A helical minibinder against formylmethanofuran dehydrogenase subunit E

The target was a sequence from Chthonomonas formylmethanofuran dehydrogenase subunit E: MNTRLLPTLVTALLCGGLVSKPLPMQAETPQEWVALGQRVHGAFGSYIALGIRIGLDALQRLHAQRTEVKVTYQSGPKAPCPCVADGIMLATIATPGRGTLRVMAAPSSQPVFGIATITDMKTEQTLRYVIPASAQAFLDRCNQYSPIKRYWAVMKADPSSLYRVTLLRPTKSTKTAPPKSHPLAHAQVQPSR

The starting binder had 63 residues: QQQALQQFLQEQAKDYQDVMAEFRKELKADPGSPALKKEVADFKKDFAKAFQLSFQKFLAQQQ

The predicted pose of the binder on its target:
Amino acid sequence: MNTRLLPTLVTALLCGGLVSKPLPMQAETPQEWVALGQRVHGAFGSYIALGIRIGLDALQRLHAQRTEVKVTYQSGPKAPCPCVADGIMLATIATPGRGTLRVMAAPSSQPVFGIATITDMKTEQTLRYVIPASAQAFLDRCNQYSPIKRYWAVMKADPSSLYRVTLLRPTKSTKTAPPKSHPLAHAQVQPSR
Amino acid sequence: QQQALQQFLQEQAKDYQDVMAEFRKELKADPGSPALKKEVADFKKDFAKAFQLSFQKFLAQQQ
């Protein structure tokens, strides 16, 4: 580690912190996310990082708290494991034991990397995240980084390269209901390979 | 306490430099990319927020 740059870097980080809206003390640091992924999944892989990102994004969009959403995850046909689901679990506290996380045994027939459906249990608003098949190459490259660099690479990437989000159901209750016509690991890759 | 603070700051600086090293490689491959420049700026902002949280937690642990 080069300590000659330390004073300059500390000054820039402190100045950036002063002009940025602070995170609440209950939020996780990058190191805490890495540790949670290692403890719960056995390794902090890029799929876990993506799951965390998706989960946090969903809570923000839904204006939901942890424990207030239910999640269904389905891998695409060529995904090595549904490991993204564990990252979503970490962020949202949607879990198998609570009955709020379901990982579908059969893969999707769609040519995608994965699909997460996240529903606010209070409002029944549902977000659908589709992870494109093209995201896999980027995520696999991130697995060659150290865990902290991996975290940042996934968290800072252009979101349009990682997922597309759609809202499945209207949130307004004052409208007449529609007519009755109405129209997912595997094998855990070790991060220290 | 001075030793623990120095270790904490060195670890934060290493993490920052590791990510910036990857950005420098990307900039070498695509100099002047407006999209890449925005990614770097967004990273610096987000890292600063994460650093502030990490520092506050470090201080709380020293008490």

The site comprised the target's hydrophobic N-terminal helix, the loop-rich stretch from Val19 to Glu32, and a surface bearing Tyr145, Ile148, Lys149, Trp152 and Lys156. The binder met it with two helices. All structures here were modeled, and every effect on binding is a prediction drawn from them rather than a measurement. Each mutant was compared with the reference, the best design up to that point.

1. Changing aspartate 46 to valine, in the binder's second helix, made predicted binding much weaker. Aspartate had rested against the target's Trp152, near Lys156. Valine is uncharged and less suited to a helix, but the mutant could not be placed confidently, so the cause remained uncertain.

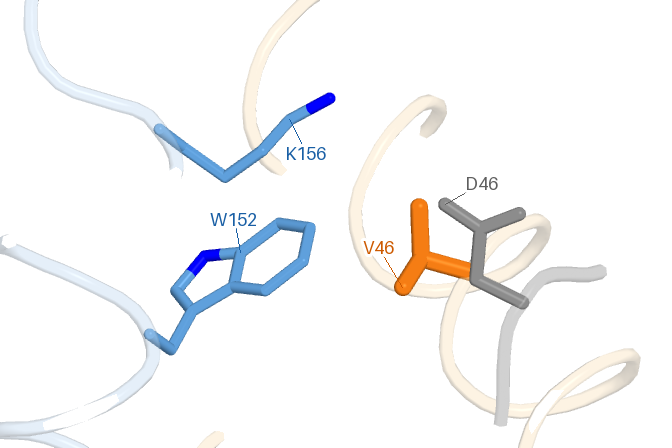
Aspartate 46 to valine near target Trp152 and Lys156, with the old side chain gray, the new one orange and target residues blue. In every panel, a dashed line is a polar contact in that particular model; the text goes by what most predictions agree on, which may be fewer bonds.

2. With glutamate 22 to aspartate in the first helix and lysine 49 to alanine in the second, predicted affinity increased. The shorter acid kept the salt bridge to the target's Lys149 but no longer lay against it or Tyr145. Alanine touched the target's Leu23 and gave up Ser20. Neither substitution could be credited separately, and both entered the reference.

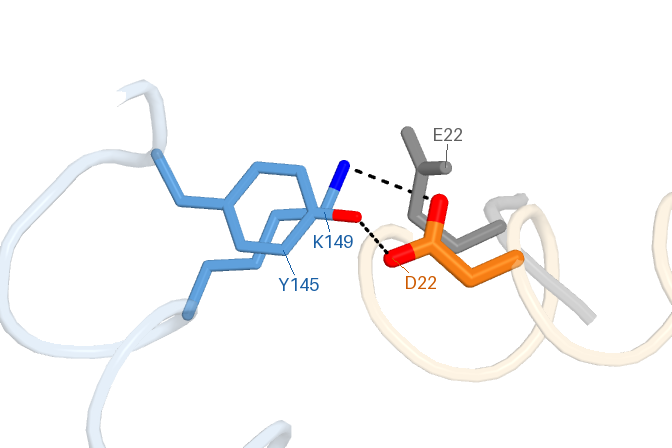
Glutamate 22 to aspartate, with target Tyr145 and Lys149.

3. Alanine 13 to arginine, in the first helix, together with aspartate 46 to glutamate left computed binding about level. Residue 13 exchanged the target's Met1 for Leu6, while the glutamate hydrogen-bonded to Trp152 and paired with Lys156. The binder shifted and its Asp22 lost the bridge to target Lys149, so gains and losses may have canceled. The reference stood.

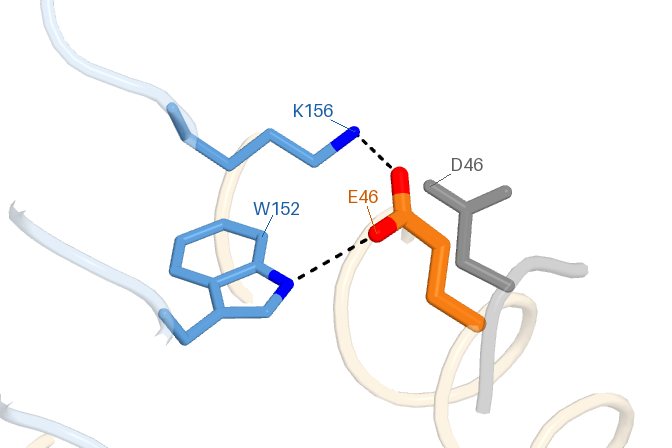
Aspartate 46 to glutamate, with target Trp152 and Lys156.

4. Computed binding went down with leucine 9 to phenylalanine and alanine 13 to glycine, both in the first helix. Leucine had nestled against the target's Val10, whereas the ring only grazed Leu6, and glycine lost alanine's contact with Met1. Poorer packing or a more flexible helix could have been responsible. Neither substitution was kept.

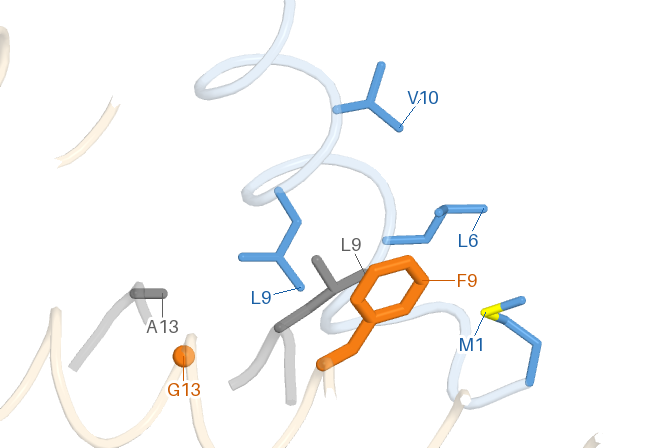
Leucine 9 to phenylalanine and alanine 13 to glycine, with target Met1, Leu6, Leu9 and Val10.

5. Serine 54 to aspartate, in the second helix, decreased predicted affinity sharply and was set aside. Serine had only skimmed the target's Thr29, Pro30 and Gln31. Aspartate hydrogen-bonded to Thr29 but brought its negative charge close to Glu32. The binder also moved, drawing its Leu9 and Tyr16 off the target's N-terminal helix, which may have outweighed the new bond.

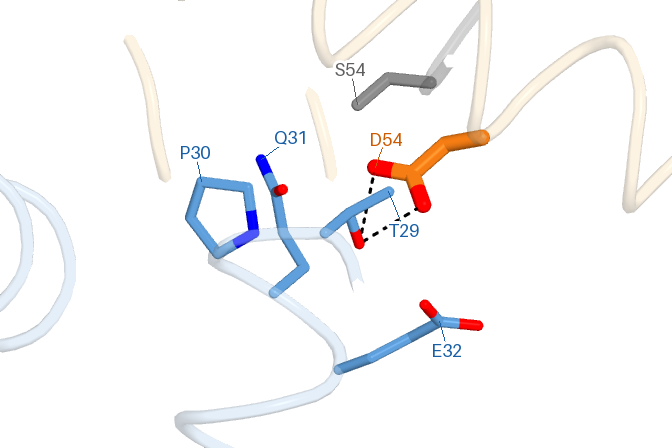
Serine 54 to aspartate, with target Thr29, Pro30, Gln31 and Glu32.

6. Predicted binding was stronger with aspartate 15 to asparagine, which joined the reference. This first-helix residue stayed against the target's Ile148 but lost its hydrogen bond to Gln31. Nearby, binder Val19 moved from target Trp152 to Ile148 and Lys149, and binder Asp22 traded its salt bridge for contact with Tyr145. A neutral amide was plausibly easier to accommodate than a charge beside the nonpolar Ile148.

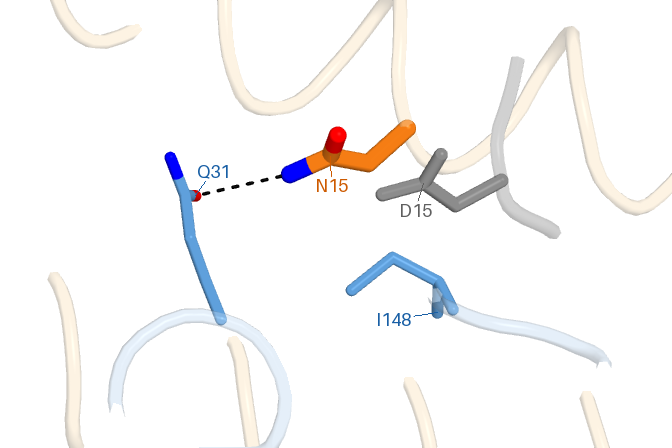
Aspartate 15 to asparagine, with target Gln31 and Ile148.

7. Replacing leucine 53 with phenylalanine sent computed binding steeply down. From the second helix, leucine had fitted among the target's Leu23, Met25, Ala27 and Thr29, while the ring reached only Leu23 and Thr29. The loop appeared to need a particular shape as well as hydrophobicity, and leucine stayed.

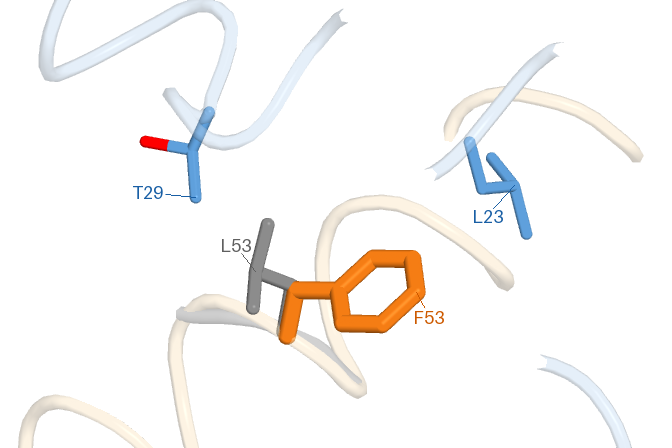
Leucine 53 to phenylalanine, with target Leu23 and Thr29 and the old binder laid onto the new pose.

8. Alanine 49 to glutamate made little difference to predicted affinity and was not adopted. Alanine had brushed the target's Ser20, Lys21 and Leu23. Glutamate leaned on Ser20 without pairing with Lys21, and the backbone of binder Lys45 lost its hydrogen bond to Ser20, suggesting an even trade.

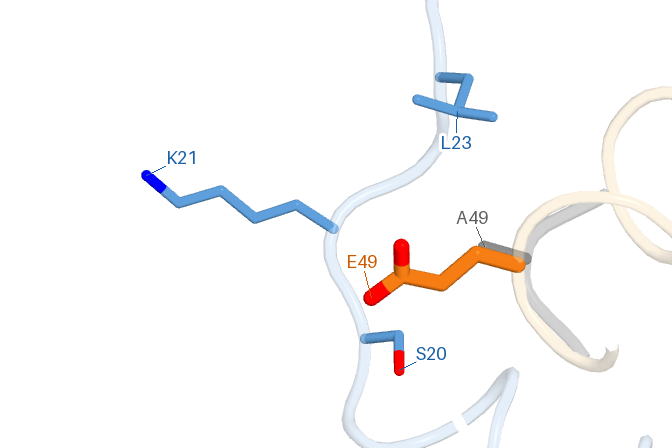
Alanine 49 to glutamate, with target Ser20, Lys21 and Leu23.

9. Combining leucine 9 to phenylalanine with leucine 53 to glutamine gave far weaker predicted binding. The ring found no lasting partner where leucine had touched the target's Leu6. Glutamine hydrogen-bonded to the backbone of target Ala27 and stayed by Thr29, but left Leu23 and Met25. Both helices thus lost nonpolar contact, a likely cause, and the reference was unchanged.

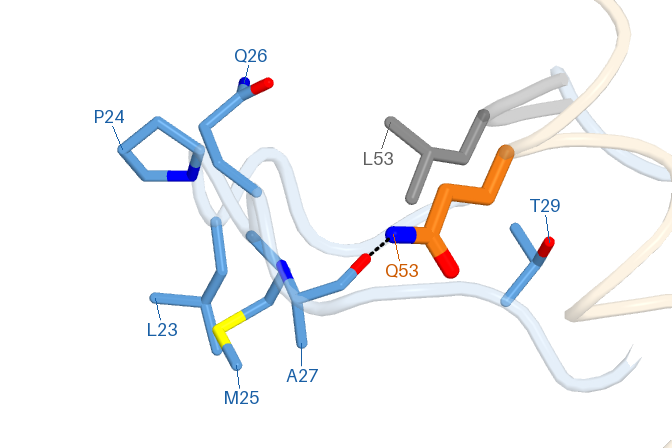
Leucine 53 to glutamine, with the target loop from Leu23 to Ala27 and Thr29.

10. Computed binding held roughly steady with lysine 45 to phenylalanine, in the second helix. The ring met the target's Val19, but the backbone hydrogen bond to Ser20 disappeared, as did binder Glu39's contact with target Trp152. The added hydrophobic surface seemed only to offset these losses, so lysine remained.

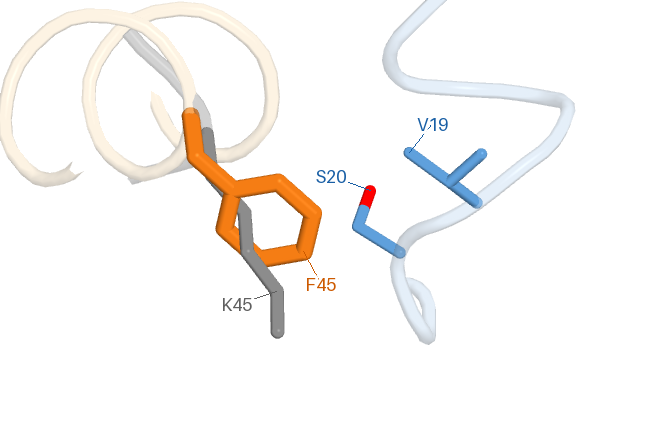
Lysine 45 to phenylalanine, with target Val19 and Ser20.

11. Glutamine 10 to asparagine, in the first helix, left predicted affinity essentially unchanged and was not kept. Both amides made only glancing contact with the target's Met1, so shortening the side chain had little to disturb.

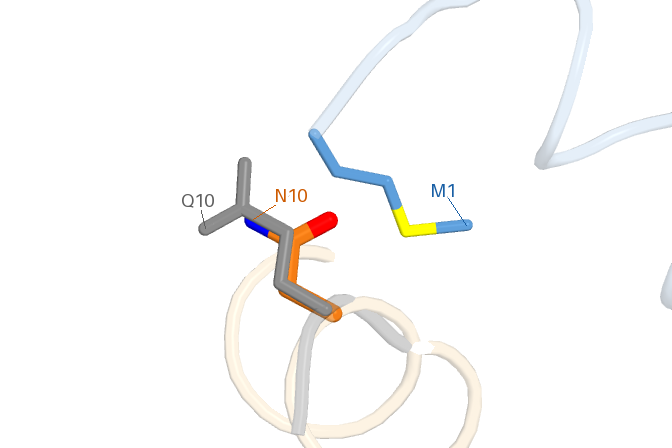
Glutamine 10 to asparagine, with target Met1.

12. When tyrosine 16 was changed to tryptophan, predicted affinity decreased. Neither ring at this first-helix position made persistent contact with the target, so the contacts did not explain the loss. Tyrosine was retained.

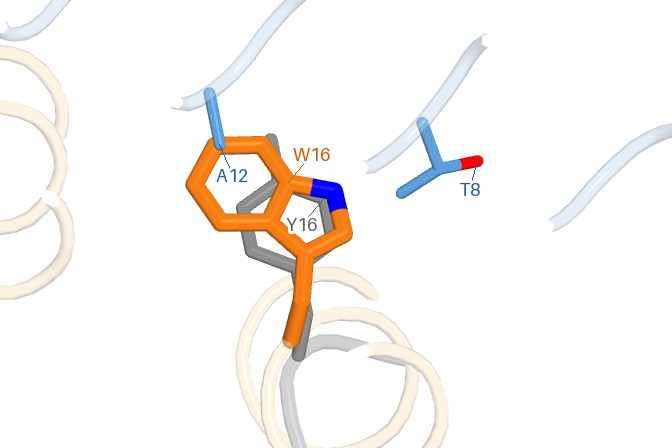
Tyrosine 16 to tryptophan, with target Thr8 and Ala12.

13. Glutamine 10 to glutamate produced about the same computed binding. The acid lay more fully against the target's Met1 but formed no salt bridge. Like the asparagine mutant, it suggested a tolerant position at the rim, and the reference stood.

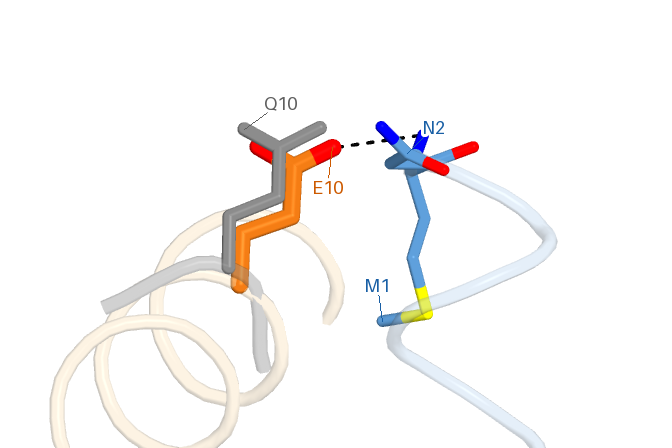
Glutamine 10 to glutamate, with target Met1 and Asn2.

14. Predicted binding became much weaker with aspartate 46 to histidine. In this reference, aspartate hydrogen-bonded to the target's Trp152 and formed a salt bridge with Lys156. Histidine merely rested against Trp152, and binder Phe23 and Glu39 lost touch with that ring. Taken with the valine and glutamate mutants, this pointed to a need for negative charge. Aspartate stayed.

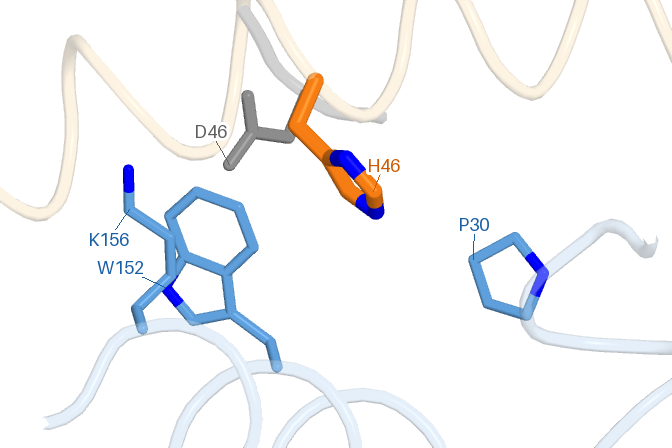
Aspartate 46 to histidine, with target Pro30, Trp152 and Lys156.

15. Alanine 13 to glycine with phenylalanine 43 to tyrosine had no clear effect on predicted affinity. Glycine gave up alanine's contact with the target's Leu9, while tyrosine, in the second helix, lay against target Trp152 as phenylalanine had. Either aromatic ring seemed acceptable there, although the pairing could have masked opposing effects. Neither was carried forward.

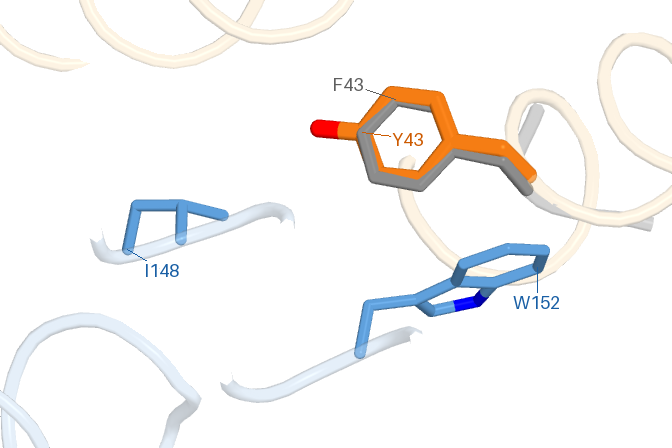
Phenylalanine 43 to tyrosine, with target Ile148 and Trp152.

16. Leucine 9 to phenylalanine alone left computed binding about where it was, and was not adopted. Leucine's contact with the target's Leu6 gave way to a faint one with the target's Leu9, while binder Ala49 settled against target Leu23. This substitution by itself therefore seemed insufficient to explain the losses in mutants 4 and 9, though mutant 4 had a different background.

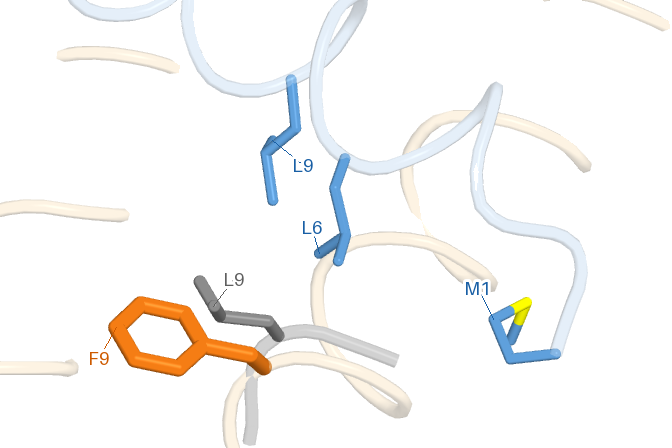
Leucine 9 to phenylalanine, with target Met1, Leu6 and Leu9.

17. With leucine 53 to glutamine alone, computed binding went down, though less than in mutant 9. Glutamine stayed against the target's Leu23 and Thr29 and hydrogen-bonded to the backbone of Pro24 and Ala27, but lost Met25. Phenylalanine had also lost Met25, suggesting that leucine's fit there was worth more than the added polar bonds. Leucine was kept.

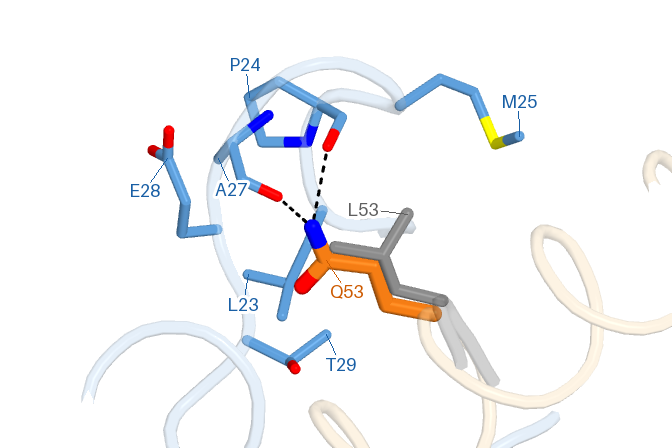
Leucine 53 to glutamine, with target Leu23, Pro24, Met25, Ala27, Glu28 and Thr29.

18. Serine 54 to aspartate, now in a binder carrying Asn15, increased predicted affinity and entered the reference. As in mutant 5, aspartate replaced serine's light touch on the target's Thr29 with a hydrogen bond and sat near Glu32. This time the binder held its position, and its Phe43 gained target Ile148, although some contact with Trp152 and Ser20 was lost. The backgrounds differed only at residue 15, so removing that charge may have let the new bond form without displacing the binder.

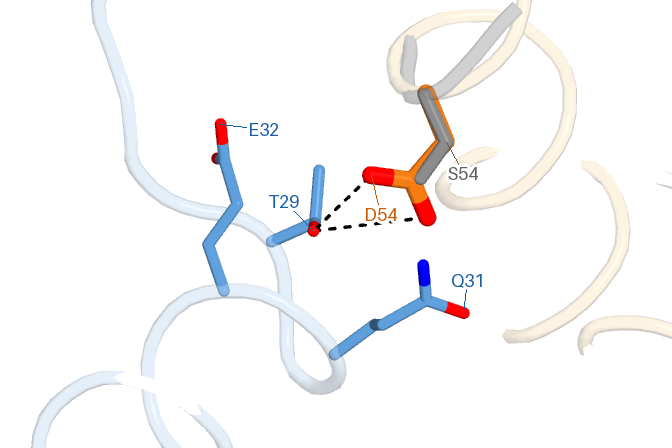
Serine 54 to aspartate, with target Thr29, Gln31 and Glu32.

Mutant 18 was the best design overall, with a confidently modeled interface and much stronger predicted binding than the start. It carried aspartate 15 to asparagine, glutamate 22 to aspartate, lysine 49 to alanine and serine 54 to aspartate: QQQALQQFLQEQAKNYQDVMADFRKELKADPGSPALKKEVADFKKDFAAAFQLDFQKFLAQQQ

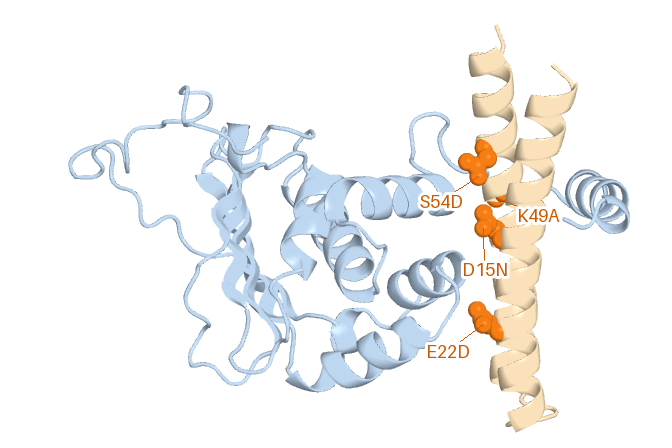
The final complex, with the target pale blue, the binder pale orange and the side chains that differ from the start as orange spheres.

The predictions favored, most clearly, an acid at binder position 46 facing the target's Trp152 and Lys156, and leucine at 53 fitted against Leu23, Met25 and Thr29. They also favored neutral asparagine at 15 beside target Ile148, where it hydrogen-bonded to Gln31 in the final model. Aspartate at 54, bonded to target Thr29, helped only once Asn15 was present. Aspartate at 22, by target Tyr145, Ser146 and Lys149, and alanine at 49 were favored as a pair.

In the final model, an aromatic ring at binder position 43 covered target Ile148 and Trp152, binder Leu9 and Phe51 met the target's hydrophobic N-terminal helix, and binder Glu26 and Lys57 paired with target Lys149 and Glu32, respectively. Binder positions 10, 45 and 49 tolerated the single substitutions tried. The predictions argued against valine or histidine at 46, phenylalanine or glutamine at 53, tryptophan at 16, and aspartate at both 15 and 54 together.